User: The target is oligoribonuclease from an Actinomycetota bacterium.
Target sequence: MSANASGAEASNGNGAGADRLVWLDLEMTGLDVRRHVIVEIAVLVTDAALTPLDDGIDLVVHQDAAALAEMDDFVQKMHTRSGLLAAIEASTLPLSDAGAQALAYVQQHVDTPRTAPLCGNSIGVDRRFLDAHLPRLEEYLHYRSIDVSTLKELCRRWAPETYRRRPAKQETHRALLDVHDSITELAYYRDHFLTLGER
Starting nanobody, numbered sequentially along the chain: QVQLVESGGGLVQPGGSLRLSCVDSRSISSIHNANWYRQAPGKERELVAALINSRTTYYADSVKGRFTISRDNAKNTVYLQMRDLKPEDTAVYYCNLVESGTLRSTPWGQGTQVTVSS

Predicted starting complex, target first:
């Protein structure tokens, strides 16, 4: 935070939003942005030190039977085992409303559009789905990303012992828990793989 | 069975105020998300306000600054305080709750009618 953090933080309850990171994970019916749809959105904002500002949000999206039929067998089994499929079937929250609520959450913590990067694992896939299906949310975020999978791939190649010792993922396939896994993984690479400069 | 009861509607003049209530007397778990929707005759149901994770609020542009969503955990009640009401706010208002953990939504209740006319 800059020298005026106290004044800026008062206006937004949590400060000016400098250096805040928007962590996001989507669950989908598959990975083809033209055929598949978003079924869960989780968002959580951290400061630059990776400390969450609150518990985040997790929104299950209603999708009709035709959209759900696009899931292959593997995806259907995954969402059944996680409990997500039952929640999708019970959900009354349309995608546009879920997007509006997610945007409201981000705006509560980031008061200036196009300043906070989008963060997560393989986050490029999520950004493609946001751009296609929830463009107002995508447009609010900075075009830059922090993709933990980039560090994962570098660590695996350059420091294989460090890579092998990374924290176990729960692999719950539930979006907010997966966000927490991503934050934990990035913190691991910060602490054990990267050599930080002064400041 | 989960039973949502919306109440507090009525007939009011433009500029008036109403407070809607949504009671779930059978909820045994925490609520992640509370929503208020409305449906005018011949229109689709639209999201008006949401309280997410007890901290984040959303308001439709048409009601921003006039409506306030809140919750009283001791009474297990969600409120929609409506001020400066306009004829276009006339609708049946519905409450919807989403359970923590499972993220399952409650079924729609019967709603409560709000009519704004002089």
């Amino acid at each position: 935070m800059s020298a005026n953090a106290s004044g800026a933080e008062a206006s937004n309850g949590n400060g000016a939003g400098a250096d805040r990171l928007v962590w996001l994970d989507l669950e989908m019916t598959g990975l083809d942005v033209r055929r598949h749809v978003i079924v869960e959105i989780a968002v959580l904002v951290t400061d630059a030190a990776l400390t969450p500002l609150d518990d985040g949000i997790d929104l299950v999206v209603h999708q009709d039977a035709a959209a759900l039929a696009e899931m292959d067998d593997f995806v259907q089994k995954m969402h059944t085992r996680s409990g997500l499929l039952a929640a999708i079937e019970a959900s009354t929250l349309p995608l546009s409303d879920a997007g509006a609520q997610a945007l409201a959450y981000v705006q509560q913590h980031v008061d200036t559009p196009r300043t906070a990067p989008l963060c997560g694992n393989s986050i490029g896939v999520d950004r493609r789905f946001l751009d296609a299906h929830l463009p107002r949310l995508e447009e609010y975020l900075h075009y830059r990303s922090i993709d933990v999978s980039t560090l994962k791939e570098l660590c695996r190649r350059w420091a294989p012992e460090t890579y092998r010792r990374r924290p176990a993922k729960q692999e719950t396939h539930r979006a907010l828990l997966d966000v927490h896994d991503s934050i934990t993984e990035l913190a691991y690479y910060r602490d054990h793989f990267l050599t930080l400069g002064e400041r | 069975q989960v039973q949502l009861v919306e109440s507090g509607g009525g007939l009011v003049q433009p500029g008036g105020s109403l407070r809607l209530s949504c009671v779930d007397s059978r909820s045994i778990s925490s609520i992640h998300n509370a929503n208020w929707y409305r449906q005018a005759p011949g229109k689709e149901r639209e999201l008006v306000a949401a309280l997410i994770n007890s901290r984040t609020t959303y308001y439709a542009d048409s009601v921003k600054g006039r409506f306030t969503i809140s919750r009283d955990n001791a009474k297990n009640t969600v409120y929609l305080q409506m001020r400066d009401l306009k004829p276009e706010d006339t609708a049946v208002y519905y409450c919807n709750l989403v359970e923590s953990g499972t993220l399952r939504s409650t079924p729609w209740g019967q709603g409560t009618q709000v009519t704004v006319s002089s």

Reply: All structures here are predicted, and every verdict on binding is computed from their interfaces, not measured.

User: The first trial mutates the nanobody's Ile52 to Leu in CDR2 and Ser105 to Pro in CDR3. What happens?

Reply: Predicted binding is much stronger, and this becomes the running best. Leu52 lies against target Ile57 and Gln101, as isoleucine did. Pro105 settles onto target Ala90 and Ser91, which serine only brushed, and its ring may steady the loop. Binder Asn33, Tyr37 and Asn53 gain hydrogen bonds to target Asp58, Thr92 and Asp55 respectively, although some contact with target Gln101 is lost. Either mutation could be responsible.

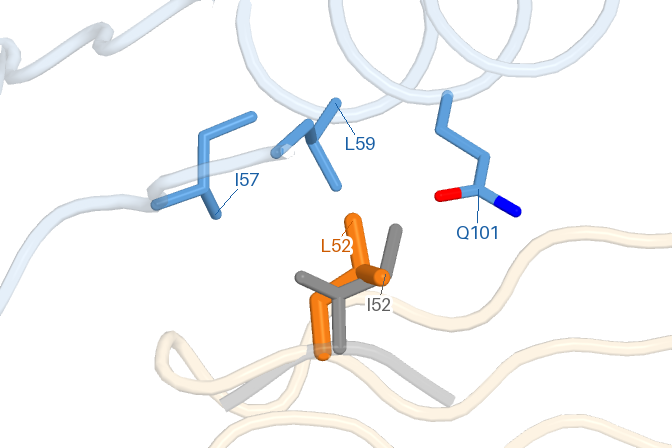
Ile52 to Leu near target Ile57, Leu59 and Gln101, with the old side chain gray, the new one orange and target residues blue. Only one of the repeated predictions is pictured each time, with dashes for its possible hydrogen bonds; the description keeps to bonds found in a majority of the models.

User: What about Asn33 to Val in CDR1 with Leu103 to His in CDR3?

Reply: The pair is predicted to be severely damaging, and no reliable binding pose emerges. Valine cannot reproduce Asn33's side-chain hydrogen bonding, which may cost the link to the target's Asp58 backbone. Histidine is more polar than the leucine that covered target Asp58 and Val60.

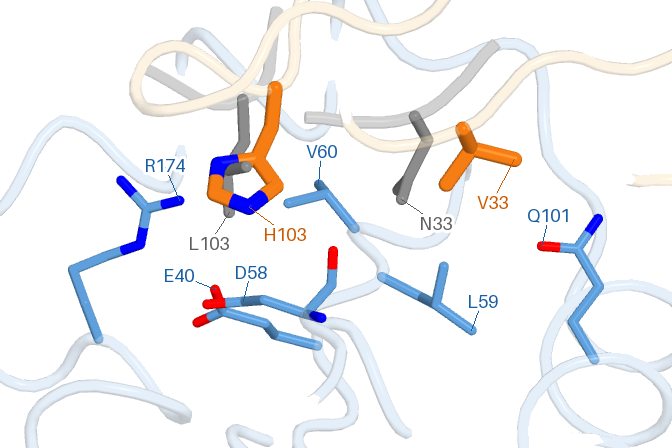
Leu103 to His and Asn33 to Val, with target Asp58, Val60 and Gln101.

User: And Asn33 to Met with Tyr58 to Trp in CDR2?

Reply: These are predicted to destabilize the complex greatly, leaving the nanobody's placement uncertain. Methionine removes the amide at position 33, while tryptophan may be too bulky where tyrosine rested on the target's helix at Ala100 and Gln101.

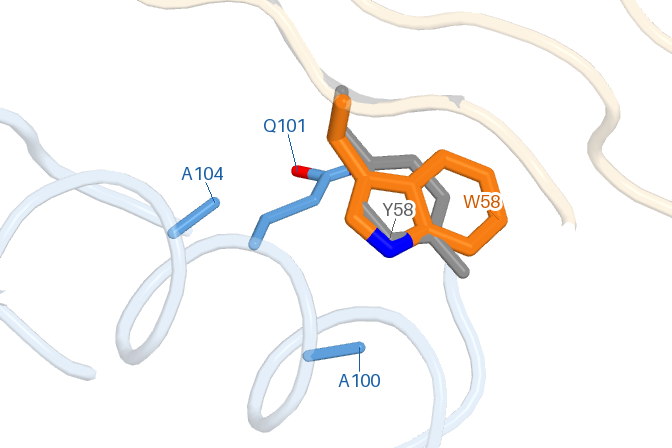
Tyr58 to Trp, laid onto the earlier pose, beside target Ala100, Gln101 and Ala104.

User: How do His32 to Arg in CDR1 and Thr56 to Trp in CDR2 fare?

Reply: Predicted binding is far weaker. His32 hydrogen-bonded to the target's Asp58 backbone, whereas arginine only grazes that residue despite its opposite charge. Trp56 reaches target Asp54 and His109 but gives up threonine's hydrogen bond to target Gln108. Binder Tyr37 also loses a bond to target Thr92. The added bulk seems a poor exchange for well-placed polar groups.

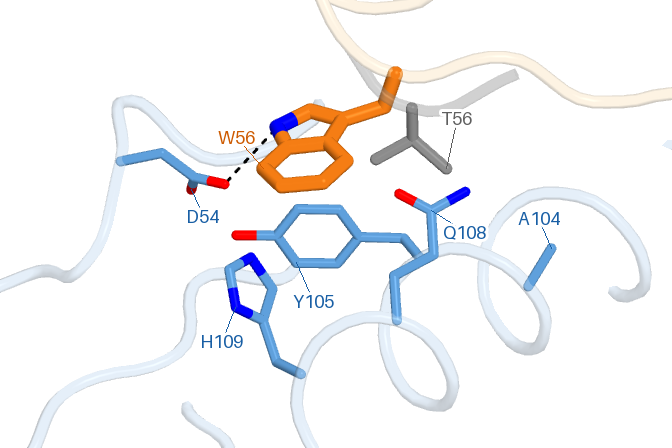
Thr56 to Trp among target Asp54, Tyr105, Gln108 and His109.

User: Next come Asn96 to Ser and Leu103 to Ile, both in CDR3.

Reply: Together they are predicted to impair binding severely, with no dependable pose. Serine may be too short to keep Asn96's hydrogen bond to target Thr92. Isoleucine is still hydrophobic, but branches closer to the backbone and may fit less well over target Asp58 and Val60.

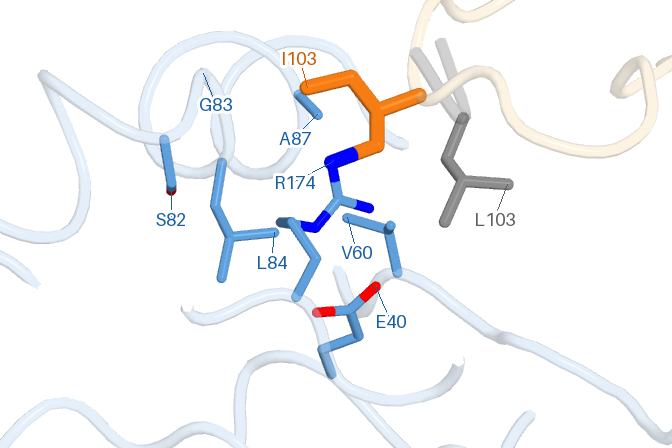
Leu103 to Ile near target Glu40, Val60 and Arg174.

User: What follows from Leu52 to Gln and Pro105 to Tyr?

Reply: The combination is predicted to be highly damaging, and the model cannot place the binder with confidence. Glutamine brings a polar group where leucine met target Ile57, and tyrosine probably needs more room than proline did beside target Ala90 and Ser91.

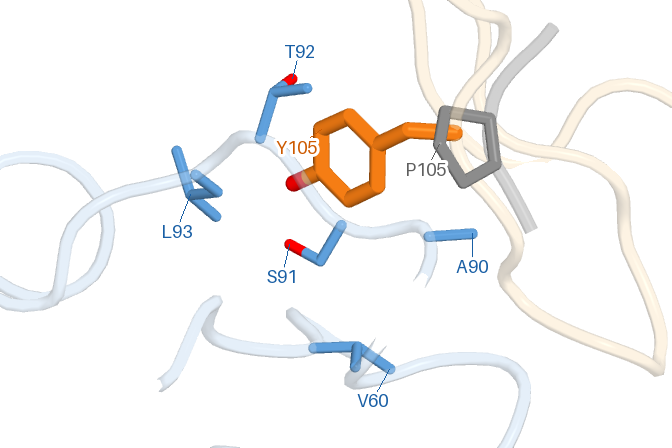
Pro105 to Tyr near target Ala90, Ser91 and Thr92.

User: And Tyr58 to Leu with Pro105 to Ala?

Reply: These are predicted to be tolerated, with essentially no change, so the running best stands. Leu58 keeps tyrosine's contacts with target Ala100 and Gln101 and adds Ala104, suggesting that an aromatic ring is not essential. Ala105 only skims target Ala90 and Ser91. Binder Tyr37 switches its hydrogen bonding from target Thr92 to Asp97, and binder Asn35 bonds to target Gln101, so gains may offset losses.

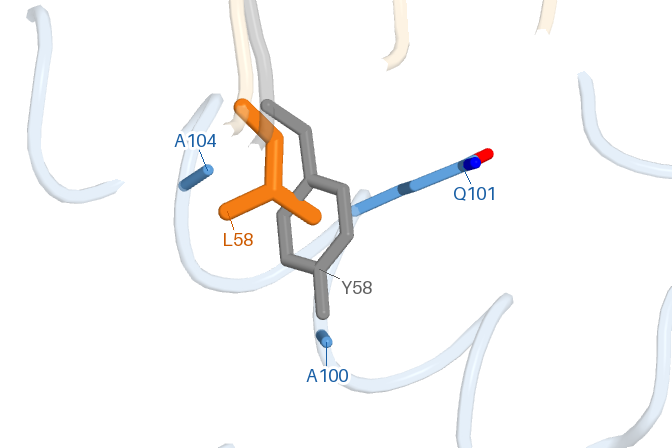
Tyr58 to Leu beside target Ala100, Gln101 and Ala104.

User: What about Asn35 to Met in CDR1 with Pro105 to Ile?

Reply: Predicted binding is much weaker, and no convincing pose is found. Asn35 had only slight contact with target Gln101, so lost contacts explain little there. Methionine may crowd that spot, or isoleucine may be too large where proline met target Ala90 and Ser91.

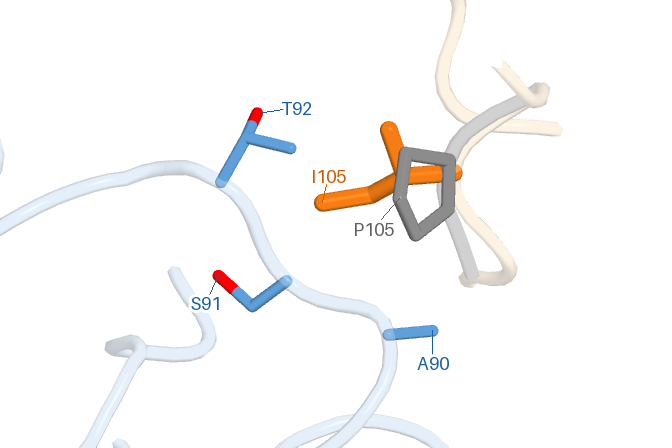
Pro105 to Ile, laid onto the earlier pose, with target Ala90, Ser91 and Thr92.

User: How about Leu52 to Val and Ser54 to Phe, both in CDR2?

Reply: They are predicted to destabilize the complex considerably. Val52 still touches target Ile57 and Gln101, but Phe54 finds no lasting partner, whereas serine nestled against target Asp54, Gly56 and Tyr105. Binder Asn33 and Asn53 lose their bonds to the target backbone at Asp58 and Asp55. The ring may not fit, or the shorter valine may shift the loop.

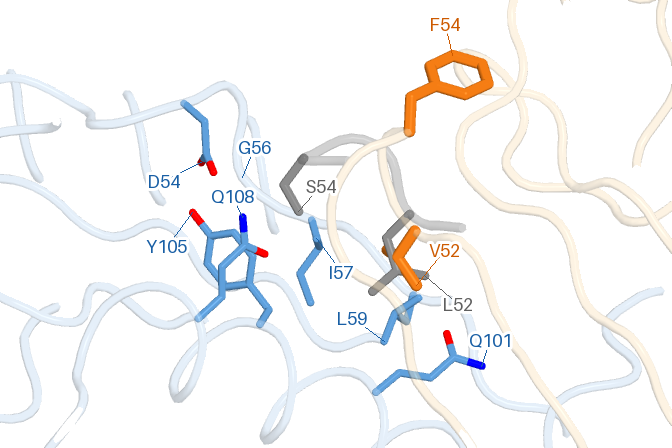
Leu52 to Val and Ser54 to Phe, with target Asp54, Gly56, Ile57 and Tyr105.

User: What do Gly101 to Asn and Arg104 to Ile do in CDR3?

Reply: They are predicted to be advantageous, and both carry forward in the new running best. Glycine only grazed target Arg174, and asparagine makes no consistent contact. Ile104 rests on target Ala87, as arginine did. The contacts don't explain the gain, though a compact hydrophobic side chain plausibly suits this alanine-rich helix better than a flexible, charged one.

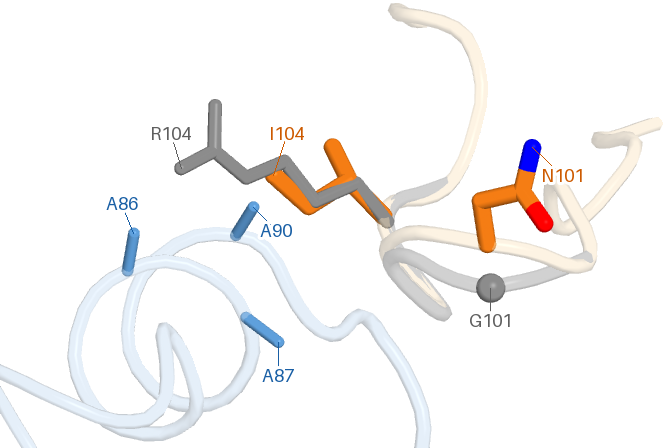
Arg104 to Ile and Gly101 to Asn, with target Ala86, Ala87 and Ala90.

User: And Thr56 to Ile with Tyr58 to Phe?

Reply: These are predicted to impair binding. Each removes a hydroxyl. Phe58 keeps tyrosine's contacts with target Ala100 and Gln101, while Ile56 stays against target Tyr105 and Gln108 but loses the hydrogen bond to Gln108. Binder Thr57's backbone picks up that partner, yet binder Ser54 loses its hold on target Asp54, Gly56 and Tyr105. Threonine's hydroxyl may help position the loop.

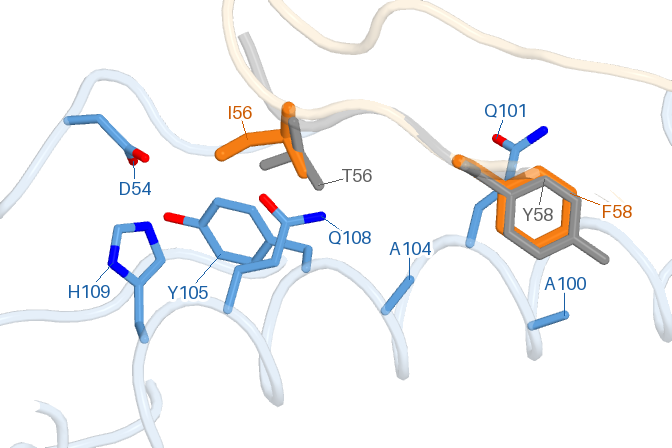
Thr56 to Ile and Tyr58 to Phe, with target Ala100, Gln101, Tyr105 and Gln108.

User: What happens with Asn35 to Tyr and Ile104 to Phe?

Reply: The pair is predicted to be very damaging, and the nanobody docks differently. Tyr35 meets target Gln170 instead of lying near Gln101, and Phe104 leaves target Ala87 for Arg165, Tyr188 and His192. One or both rings may be too large for the original site.

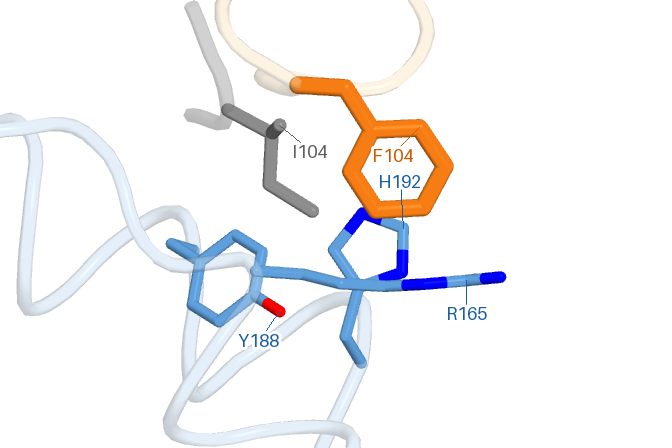
Ile104 to Phe, with the old binder laid onto the new pose, near target Arg165, Tyr188 and His192.

User: How do Asn53 to Ser in CDR2 and Pro105 to Ser fare?

Reply: Predicted binding is far weaker. Asn53 hydrogen-bonded to the target backbone at Asp55 and Gly56, while the shorter serine reaches only Gly56. Ser105 replaces proline's snug contact with a bond to the target's Ala90 backbone, and binder Tyr37 lets go of target Thr92. The new bond apparently cannot cover those losses.

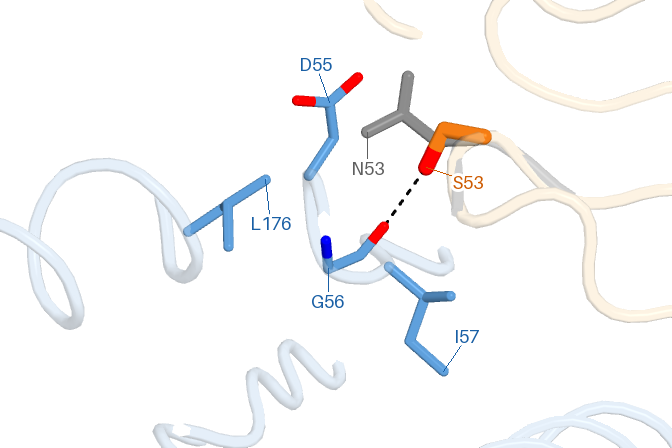
Asn53 to Ser beside target Asp55, Gly56 and Ile57.

User: And Asn33 to Glu with Thr56 to Asn?

Reply: They are predicted to destabilize the complex sharply, leaving no trustworthy pose. Glutamate lacks asparagine's hydrogen-bond donor and would put a negative charge near target Asp58. Asn56 is polar, but may not match threonine's fit against target Tyr105 and Gln108.

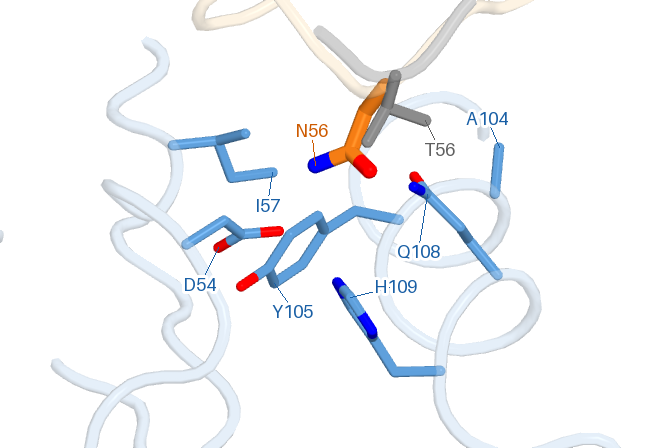
Thr56 to Asn, laid onto the earlier pose, near target Tyr105 and Gln108.

User: What about Leu52 to Thr with Ile104 to Leu?

Reply: These are predicted to impair binding greatly. Leu104 keeps isoleucine's contact with target Ala87, but the smaller Thr52 retains target Ile57 and loses Gln101. Binder Asn33, Tyr37 and Asn53 lose bonds to the target backbone at Asp58, Thr92 and Asp55. This points toward position 52, though the mutation is not isolated.

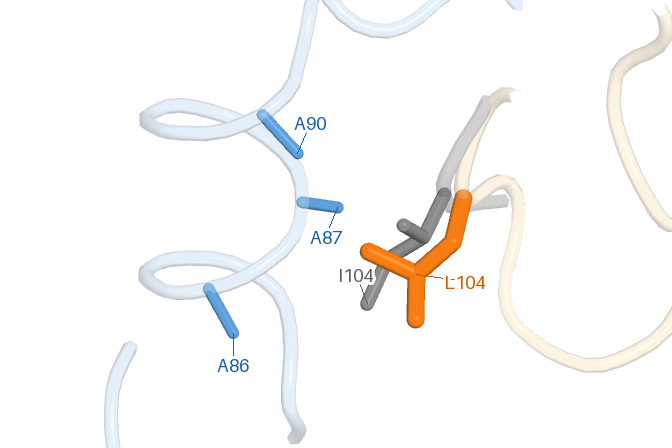
Ile104 to Leu beside target Ala86, Ala87 and Ala90.

User: And Leu52 to His with Tyr58 to Phe?

Reply: Predicted binding is weaker. Phe58 again preserves tyrosine's contacts. His52 touches target Ile57 and hydrogen-bonds to Gln101, but binder Asn33 and Asn53 come away from the target backbone at Asp58, Asp55 and Gly56. Similar losses accompanied valine and threonine, suggesting that leucine's shape helps align its neighbors.

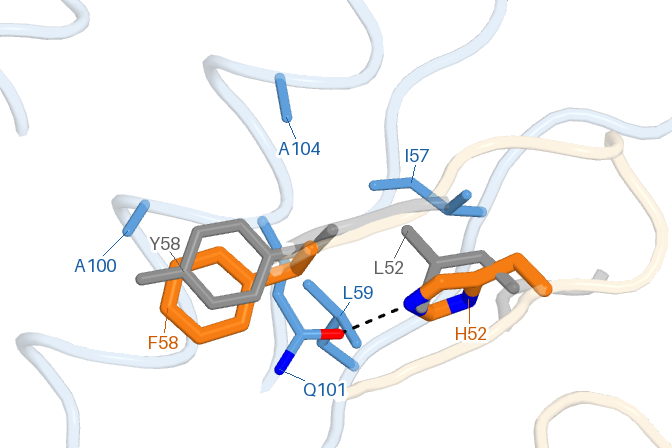
Leu52 to His and Tyr58 to Phe, with target Ile57, Ala100 and Gln101.

User: What comes of Asn53 to Arg with Thr102 to Arg in CDR3?

Reply: The pair is predicted to be damaging. Arg53 lies against target Asp55 and bonds to its backbone, but loses asparagine's bond to Gly56. Thr102's backbone hydrogen-bonded to target Arg174, whereas Arg102 only brushes it, perhaps because like charges repel. Binder Asn33 also loses its bond to target Asp58.

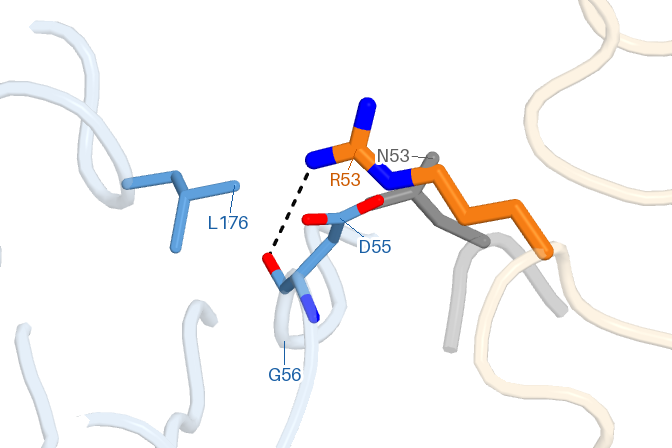
Arg replacing Asn53, near target Asp55, Gly56 and Leu176.

User: Which design is best overall?

Reply: The one combining Ile52 to Leu, Ser105 to Pro, Gly101 to Asn and Arg104 to Ile. Its modelled interface is confident, and its predicted binding is much stronger than the starting nanobody's.
Final sequence: QVQLVESGGGLVQPGGSLRLSCVDSRSISSIHNANWYRQAPGKERELVAALLNSRTTYYADSVKGRFTISRDNAKNTVYLQMRDLKPEDTAVYYCNLVESNTLIPTPWGQGTQVTVSS

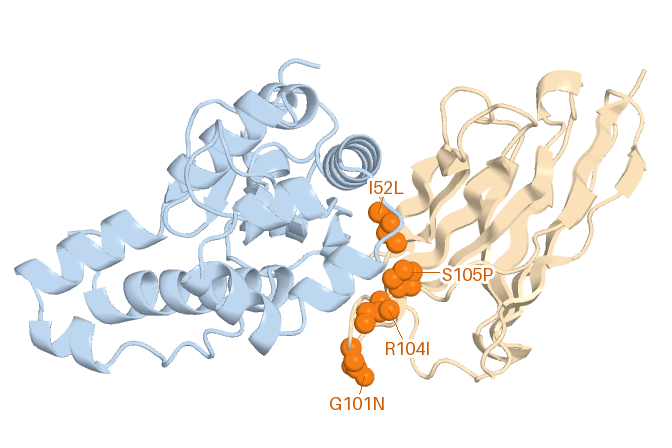
The final complex, with the target pale blue, the binder pale orange and side chains that differ from the start as orange spheres.

User: What does this target want from a binder?

Reply: Mutations came in pairs, so single-position preferences are inferences. The predictions favor modestly sized polar side chains along the target's backbone from Asp55 to Asp58, supplied by binder His32, Asn33, Asn53 and Ser54. They also favor keeping hydrogen bonds from binder Thr56 to target Gln108, from binder Tyr37 and Asn96 to target Thr92, and from the backbone of binder Thr102 to target Arg174.

Around these, they favor well-fitted hydrophobic groups: binder Leu52 on target Ile57 and Gln101, Leu103 on target Val60, Ile104 on target Ala87, and Pro105 on target Ala90 and Ser91. Binder position 58 takes tyrosine or leucine against the helix at target Ala100, the latter seen alongside a small alanine at binder position 105. Framework Leu47 and Trp108 add contact with target Asp97 and Thr92 respectively.

The predictions disfavor replacing binder Asn33, shrinking Leu52 or making it polar, and adding large aromatic rings at binder positions 35, 54, 56, 104 or 105. Designs with arginine at binder positions 32 or 53 also fare worse despite nearby target aspartates, so fit and backbone hydrogen bonding appear to matter more here than opposite charge.